Biochemist: The surface this nanobody covers is mostly helical. It combines an acidic stretch with a few greasy spots and a second patch that contributes an aromatic ring. The target is NADPH-dependent 1-acyldihydroxyacetone phosphate reductase, from a fungus of the Agaricomycetes. Here are the two chains, each numbered straight through from its first residue.

Target: MVTSPKVVLITGCSKGGIGFSLCEEFASQGCKVYATARKLESMEGFAHENIEQLKLDVTSDEDVHEVISTVIEREGRIDVVVNNAGAACMGPLIDISMDDIRRTYETNTFSIIRMAKAIIPYMAARKSGTIVNIGSVVGETPTPWSGVYASTKSAWSSSVRAL

Starting nanobody: QVKLEESGGGLVQAGGSLRLSCAASGSTDNIFKMGWFRQAPGKEREFVADIFVLTGYTYYADSVKGRFTIYRDNYKNTVYLQMNSLKPEDTAVYYCNARGRGGGKQYWGQGTQVTVSS

Structure prediction before any mutation:
Amino acid sequence: MVTSPKVVLITGCSKGGIGFSLCEEFASQGCKVYATARKLESMEGFAHENIEQLKLDVTSDEDVHEVISTVIEREGRIDVVVNNAGAACMGPLIDISMDDIRRTYETNTFSIIRMAKAIIPYMAARKSGTIVNIGSVVGETPTPWSGVYASTKSAWSSSVRAL
Amino acid sequence: QVKLEESGGGLVQAGGSLRLSCAASGSTDNIFKMGWFRQAPGKEREFVADIFVLTGYTYYADSVKGRFTIYRDNYKNTVYLQMNSLKPEDTAVYYCNARGRGGGKQYWGQGTQVTVSS
């Protein structure tokens, strides 16, 4: 009765964050998990053997395509993508550079679109797949210092189900 | 099984152009990425260019950026490498490569010789 495990790709999986905990939970439920972060060393300490680690900068088209290529080559499928990667842009607006604002939007908002454009063709070819976009409590409860972060998370709060 | 058949190699003078072709046949539905590698005498095989079948995204080695273009004809299941501004250091056997979904599947062609004379 054992079927092939679901293959889950999760962004923003540095230790101490929600992504790390999601990797552990998906793995405990029998999924094959690909945990990703900008630096591999930030993902030390996973308890489950069915978690593979890959380096991924979600703001890079090349990195996104290469990570998806690696998972597709190894597993043949990706069943769930969890877009969790995020960047904080904290401080008074007058002190935050336009480059910092741009980087925050690249990570928190545009990365979701980049990931979707890269993965949806594979999910559509199988007529199966789920994209989960992690929202932030900060994005729904703004503070004086988190305005840029909140606006980037609020701009994208949805789940995409493939046909 | 996937079978890859290259063509279009030959002798050309520096500054010239060639177009390589790679026709894929067999169980091609599983291919998600195709590309070209090359191997000069006494050197290791090196990456040249890739194209992702479903997204159309392309990658190039730094040594060929701006001179080579990879593209695909979906109707004929064929990948091309347009090589312009050829240099003697581009002389090599060029191999077509395809990657299949799952199990780490790779397929290689027999190679086609490209010789660029000075």

Structural biologist: One caution first: the structures and the binding outcomes we discuss are all computed, and none of them has been measured. In the starting model, CDR2 lies over target residues D61, E62, H65 and E66 and reaches A118, P121 and Y122. CDR1 sits near S69, I72 and E73. In CDR3, R99 forms a salt bridge with E73, and the backbone of G102, G103 and G104 hydrogen-bonds with the backbone of the target's I72, E73 and R74.

Biochemist: Let me start in CDR2. Binder Y57 packs on the target's D61, E62 and H65. So if I introduce Y57I, does predicted binding go down?

Structural biologist: Yes, it is predicted to drop a long way, and the starting design remains the incumbent. The model finds no convincing placement for the variant, so there are no new contacts to read. Isoleucine is greasy but has no aromatic ring and no hydroxyl, and I infer that this polar, partly acidic patch misses one or both.

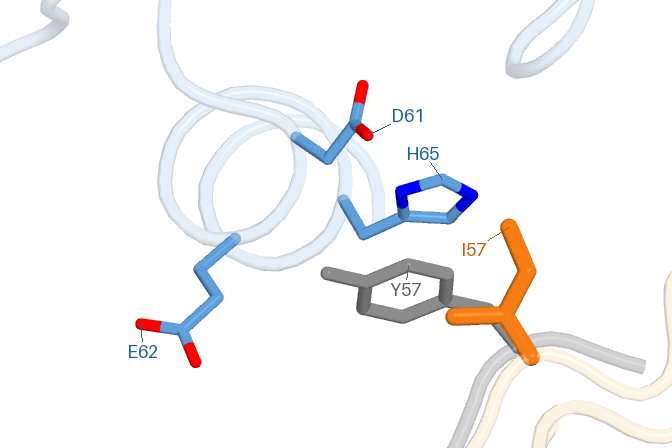
Close-up of Y57I laid onto the earlier design's pose, with the old side chain in gray, the new one in orange and target residues D61, E62 and H65 in blue. These views use one predicted model apiece and draw its polar contacts as dashes; the discussion ignores those that don't recur across predictions.

Biochemist: Next, T55 in CDR2, which packs on the target's A118. True or false: the T55A variant is predicted to bind the target less tightly than the incumbent does.

Structural biologist: True, it is predicted to bind less tightly, so T55 stays. Again the model gives no pose I would trust. Alanine is smaller and lacks threonine's hydroxyl, so a loss of contact or polarity is plausible, but the contacts cannot tell us which matters.

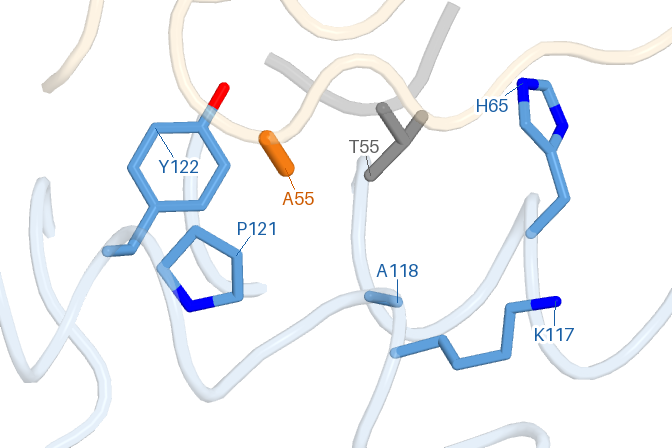
Close-up of T55A, with target residues H65, K117, A118, P121 and Y122.

Biochemist: One position back is L54, which packs on the target's P121 and Y122. Does L54V confer improved recognition of the target in the predictions?

Structural biologist: No, predicted recognition worsens, and by a large margin. The incumbent is unchanged. The variant has no reliable pose, so nothing shows directly what went wrong. Valine is still hydrophobic, which suggests that greasiness alone is not enough here.

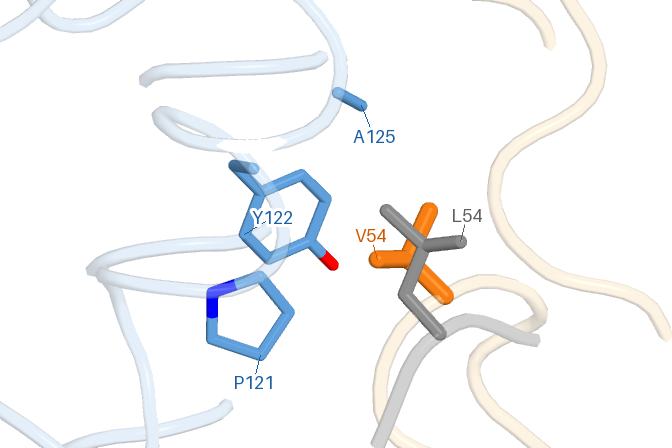
Close-up of L54V, with target residues P121, Y122 and A125.

Biochemist: Now CDR3. G100 makes only marginal contact with the target's E73. If it isn't too much trouble, could you let me know whether G100V is likely to hurt the predicted interaction with the target?

Structural biologist: Yes, it likely hurts it; the variant is predicted to be worse, and G100 is kept. Valine finds no lasting contact with the target. Since glycine contributed so little directly, the contacts do not explain the loss. One possibility is that a bulkier, less flexible residue disturbs the loop.

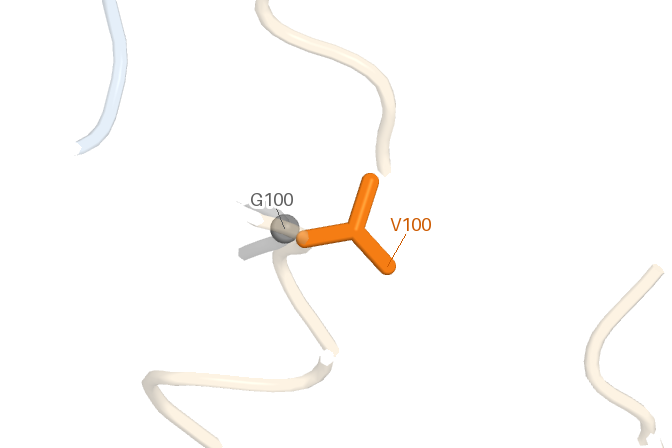
Close-up of G100V, where no target residue is close enough to be drawn.

Biochemist: Back to T55, which in the incumbent still packs on A118. Claim: the T55D variant and the incumbent are predicted to bind the target about equally. True or false?

Structural biologist: False; the variant is predicted to bind better, and the gain is large. T55D is carried forward and becomes the new incumbent. In place of threonine's packing on A118, D55 hydrogen-bonds to the target's H65. An acidic side chain is a natural partner for histidine, which can hydrogen-bond and may carry positive charge, so that pairing probably helps.

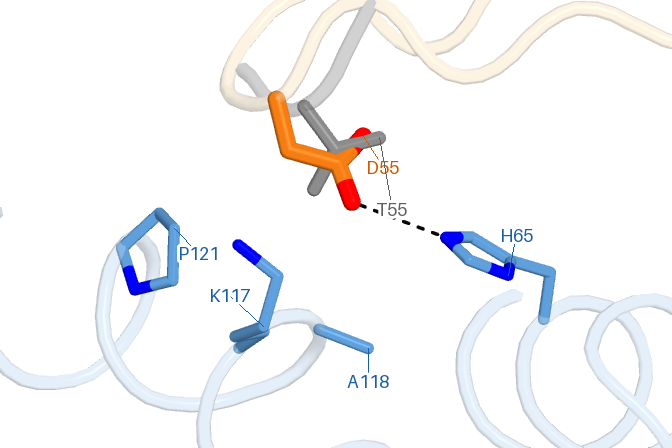
Close-up of T55D, with target residues H65, K117, A118 and P121.

Biochemist: With D55 in place, consider Y59, also in CDR2. It hydrogen-bonds to the target's E62 and packs on it. So if I introduce Y59R, does predicted binding go down?

Structural biologist: No, it is predicted to go up, a plain improvement. Y59R joins T55D in the incumbent. R59 gives up the contacts with E62 and forms a salt bridge with the target's E66. Arginine is positive and this stretch of the target is rich in acidic residues, so charge attraction is the likely reason.

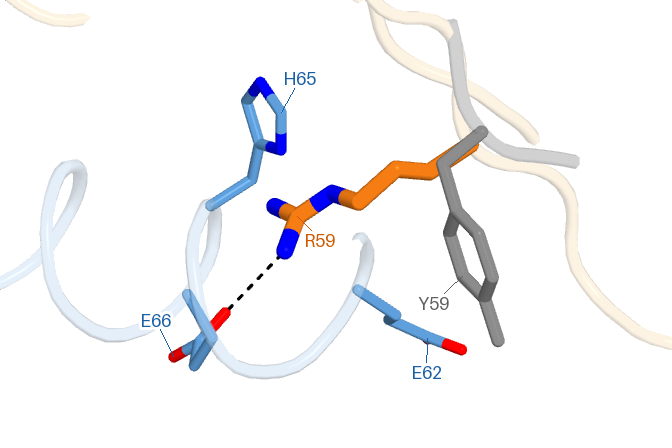
Close-up of Y59R, with target residues E62, H65 and E66.

Biochemist: In CDR3, R101 packs on the target's I72 and G76 without pairing its charge with any target residue. True or false: the R101Y variant is predicted to bind the target less tightly than the incumbent does.

Structural biologist: False; it is predicted to bind more tightly, again a plain gain. The incumbent now carries T55D+Y59R+R101Y. Y101 keeps the packing on I72 and G76 and adds Y122. An aromatic ring suits a spot lined by isoleucine and tyrosine, which probably accounts for the improvement.

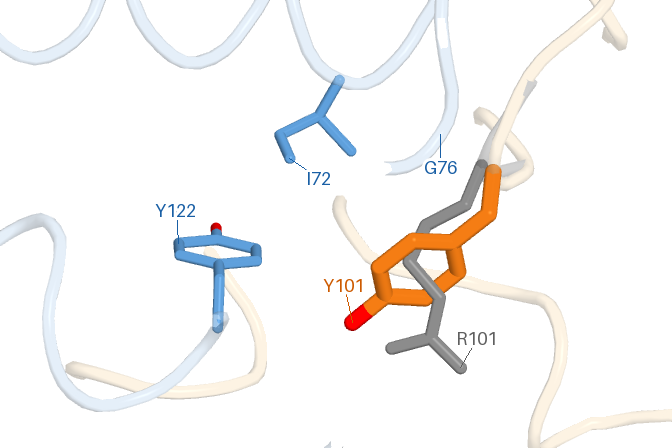
Close-up of R101Y, with target residues I72, G76 and Y122.

Biochemist: Let me return to Y57. In the incumbent it packs on D61, E62 and H65, and its side chain also hydrogen-bonds to the backbone of E62. Does Y57W confer improved recognition of the target in the predictions?

Structural biologist: No; predicted recognition is essentially unaffected, so Y57 stays. W57 still packs on D61 and H65 but loses both the packing on E62 and the hydrogen bond to it. Tryptophan is another large aromatic with some polar character, and that may compensate for what is lost.

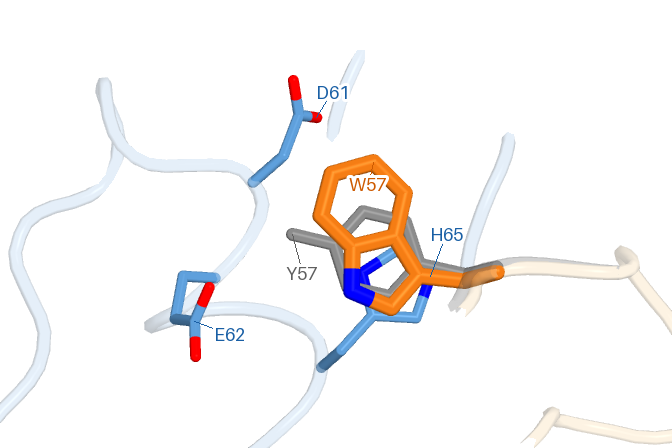
Close-up of Y57W, with target residues D61, E62 and H65.

Biochemist: And L54, still packed on P121 and Y122? If it isn't too much trouble, could you let me know whether L54P is likely to hurt the predicted interaction with the target?

Structural biologist: No, the interaction probably stays about the same, and the incumbent keeps L54. P54 packs on the same two target residues, and F32 in CDR1 picks up packing on Y122. Proline is compact and nonpolar, so it can plausibly serve the same greasy contact.

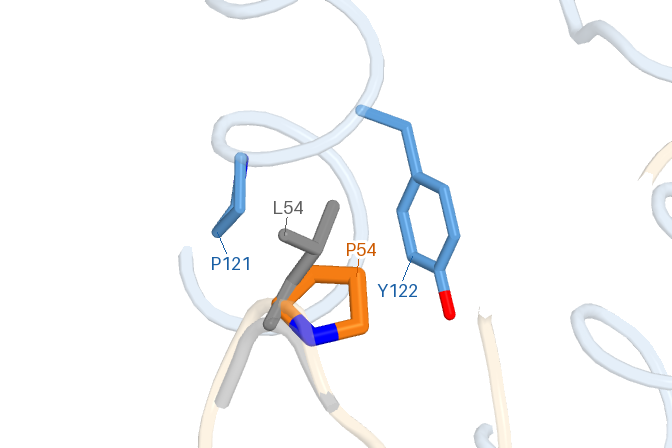
Close-up of L54P, with target residues P121 and Y122.

Biochemist: A closer relative, then. L54 has the same number of atoms as isoleucine and packs on P121 and Y122. Claim: the L54I variant and the incumbent are predicted to bind the target about equally. True or false?

Structural biologist: False; the variant is predicted to bind far worse, and L54 is retained. Yet I54 is modelled packing on the same P121 and Y122, so the contacts do not explain the drop. Isoleucine and valine both branch right beside the backbone, while leucine does not, and that difference in shape may matter here.

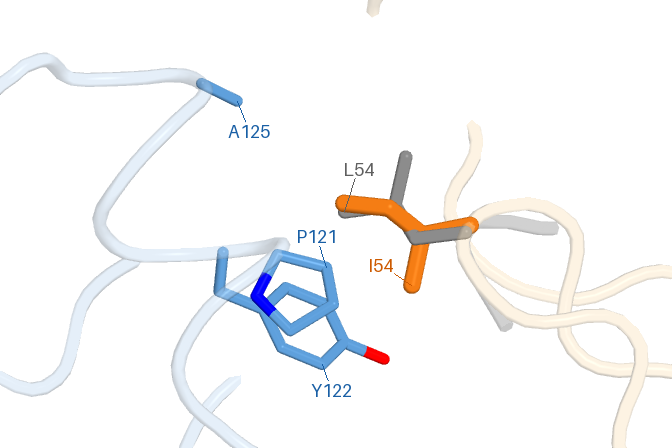
Close-up of L54I, with target residues P121, Y122 and A125.

Biochemist: Take Y57 to the other extreme and remove the side chain. It currently packs on D61, E62 and H65 and hydrogen-bonds to the backbone of E62. So if I introduce Y57G, does predicted binding go down?

Structural biologist: Yes, it is predicted to drop steeply, and Y57 remains. The model cannot place this variant with any confidence. Glycine has no side chain to supply either the packing or the hydrogen bond, and that is the likeliest reason.

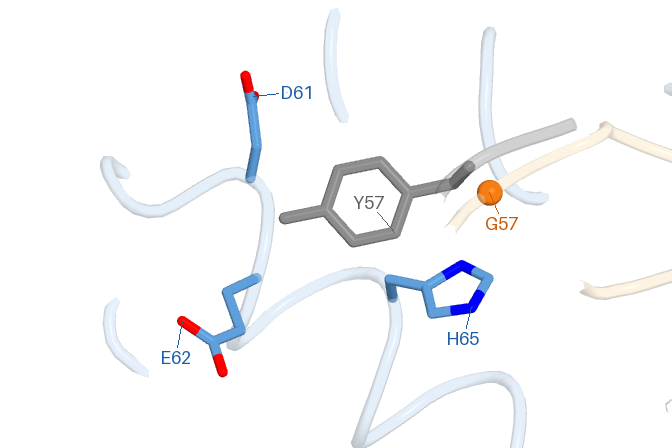
Close-up of Y57G, with target residues D61, E62 and H65.

Biochemist: D55 hydrogen-bonds to the target's H65. Glutamate has the same charge on a longer side chain. True or false: the D55E variant is predicted to bind the target less tightly than the incumbent does.

Structural biologist: True, it is predicted to bind less tightly, so D55 stays. E55 packs on H65 and Y122 and hydrogen-bonds to Y122, but the hydrogen bond to H65 is gone. Y57 also loses its packing on E62. The charge is unchanged, so side-chain length is the probable issue.

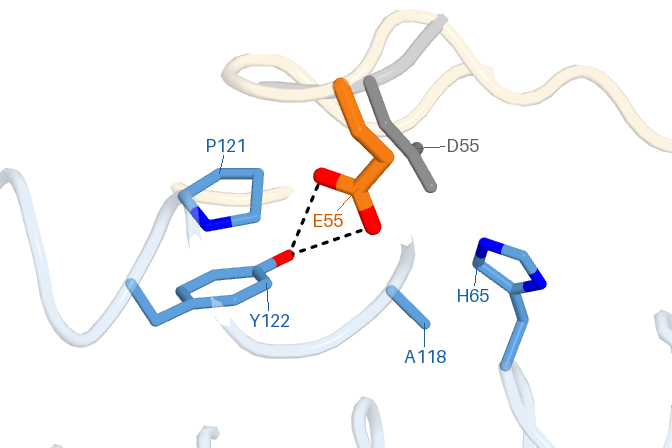
Close-up of D55E, with target residues H65, A118, P121 and Y122.

Biochemist: In CDR3, the backbone of G102 hydrogen-bonds with the backbone of the target's I72 and E73. Does G102F confer improved recognition of the target in the predictions?

Structural biologist: No, predicted recognition worsens greatly, and G102 is kept. F102 packs on the target's E75 and G76, and K33 in CDR1 gains a salt bridge with E73. Against that, the backbone hydrogen bonds at 102 disappear, as does the one between G103 and R74. A bulky ring probably does not fit where the two backbones meet so closely.

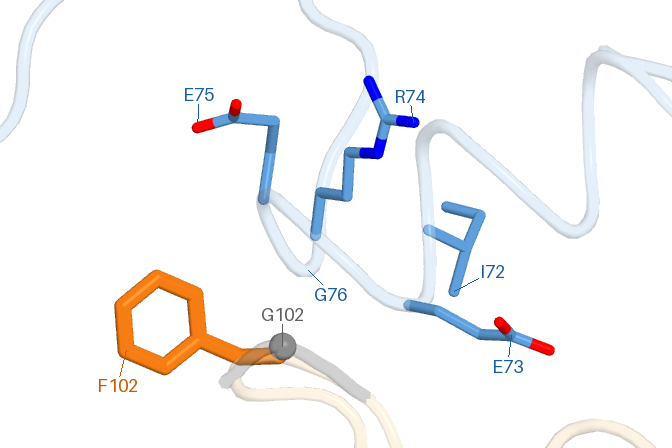
Close-up of G102F, with target residues I72, E73, R74, E75 and G76.

Biochemist: Two positions on is G104, whose backbone hydrogen-bonds with that of E73. If it isn't too much trouble, could you let me know whether G104Y is likely to hurt the predicted interaction with the target?

Structural biologist: No, the interaction is expected to stay about the same, and G104 stays in the incumbent. Y104 keeps the backbone hydrogen bond, packs on E73 and R74, and hydrogen-bonds to R74. The ring is evidently accommodated here, but the contacts do not say why the additions bring no predicted benefit.

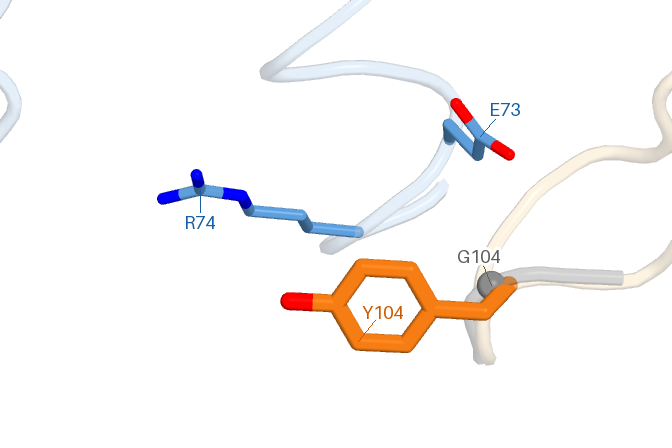
Close-up of G104Y, with target residues E73 and R74.

Biochemist: Near the end of CDR3, Q106 only grazes the target's E73. Claim: the Q106H variant and the incumbent are predicted to bind the target about equally. True or false?

Structural biologist: True, about equally, and Q106 is kept. H106 has no lasting contact with the target. Both side chains are polar and neither is much engaged, so little was probably at stake.

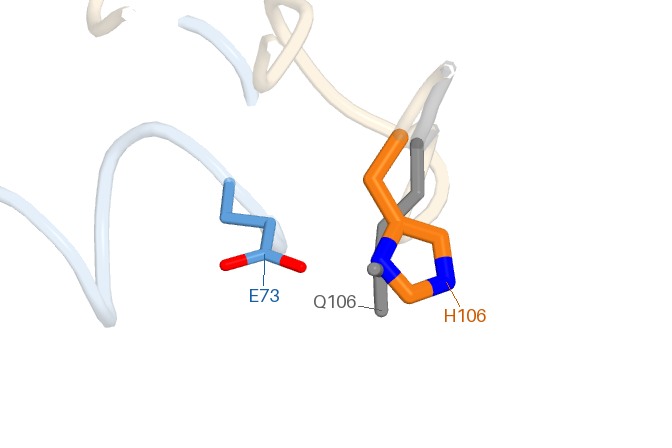
Close-up of Q106H, with target residue E73.

Biochemist: One more at Y57, with its packing on D61, E62 and H65 and its hydrogen bond to the backbone of E62. Asparagine is polar but much smaller. So if I introduce Y57N, does predicted binding go down?

Structural biologist: Yes, a large drop is predicted, and Y57 stays. The variant has no dependable pose. Asparagine can hydrogen-bond but has no ring, so polarity by itself does not seem to be enough at this position.

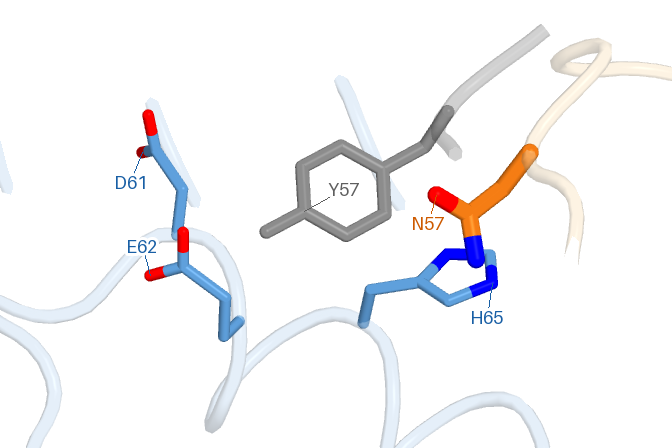
Close-up of Y57N, with target residues D61, E62 and H65.

Biochemist: Then an aromatic at L54, which packs on P121 and Y122. True or false: the L54Y variant is predicted to bind the target less tightly than the incumbent does.

Structural biologist: True, it is predicted to bind much less tightly, and L54 is retained. The whole pose shifts. Y54 packs on the target's K117, A118 and P121, and K33 gains a salt bridge with E73. In exchange, F32 loses its packing on E73, and Y101 loses I72 and G76. Tyrosine is probably too large for this spot.

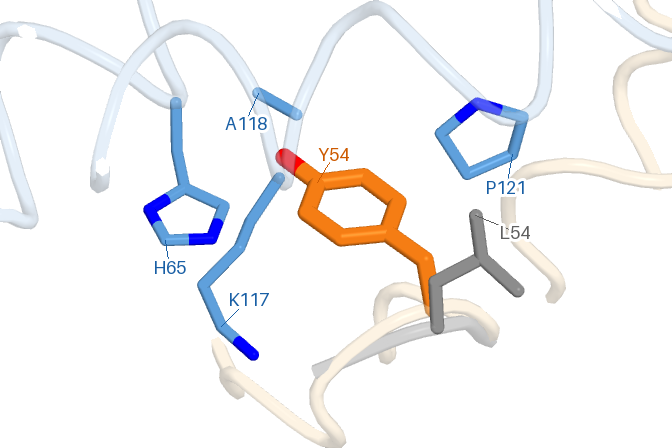
Close-up of L54Y, with the old binder laid onto the new pose and target residues H65, K117, A118 and P121.

Biochemist: So which design stands at the end?

Structural biologist: The one carrying T55D+Y59R+R101Y, predicted to be far better than the start and modelled with a confident interface.

Final nanobody: QVKLEESGGGLVQAGGSLRLSCAASGSTDNIFKMGWFRQAPGKEREFVADIFVLDGYTRYADSVKGRFTIYRDNYKNTVYLQMNSLKPEDTAVYYCNARGYGGGKQYWGQGTQVTVSS

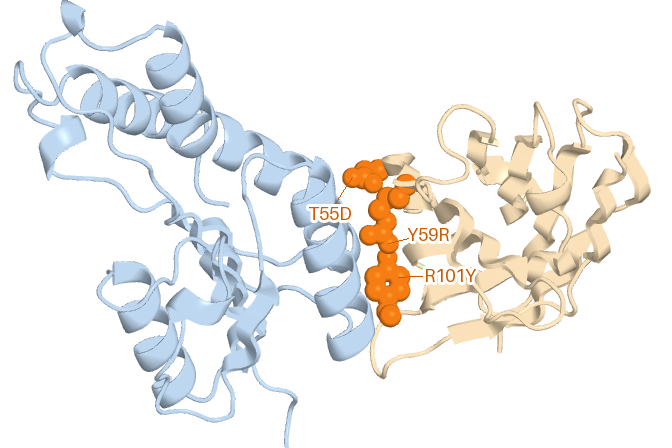
The whole final complex, with the target in pale blue, the binder in pale orange and the side chains that differ from the start as orange spheres.

Biochemist: What does this target want from a binder, then?

Structural biologist: At 57, the predictions favor a large aromatic: tyrosine and tryptophan score alike, while isoleucine, glycine and asparagine all fall far behind. At 55 they favor a short acidic side chain that can reach H65; alanine, threonine and the longer glutamate all do less well. At 59, arginine is preferred over tyrosine, apparently for its pairing with E66. At 101, tyrosine is preferred over arginine, in a pocket formed by I72, G76 and Y122.

Biochemist: And the places to be careful?

Structural biologist: Position 54 is the fussy one. Leucine and proline are predicted to serve equally well against P121 and Y122, but valine, isoleucine and tyrosine are all costly, and the contacts only partly show why. In CDR3, keep G102 small so its backbone can pair with I72 and E73, and avoid valine at 100. Positions 104 and 106 look more tolerant, at least of the single change tried at each. F32, K33, F52 and R99 also touch the target in the final model, with R99 in a salt bridge with E73, but none was varied, so their importance is still an inference.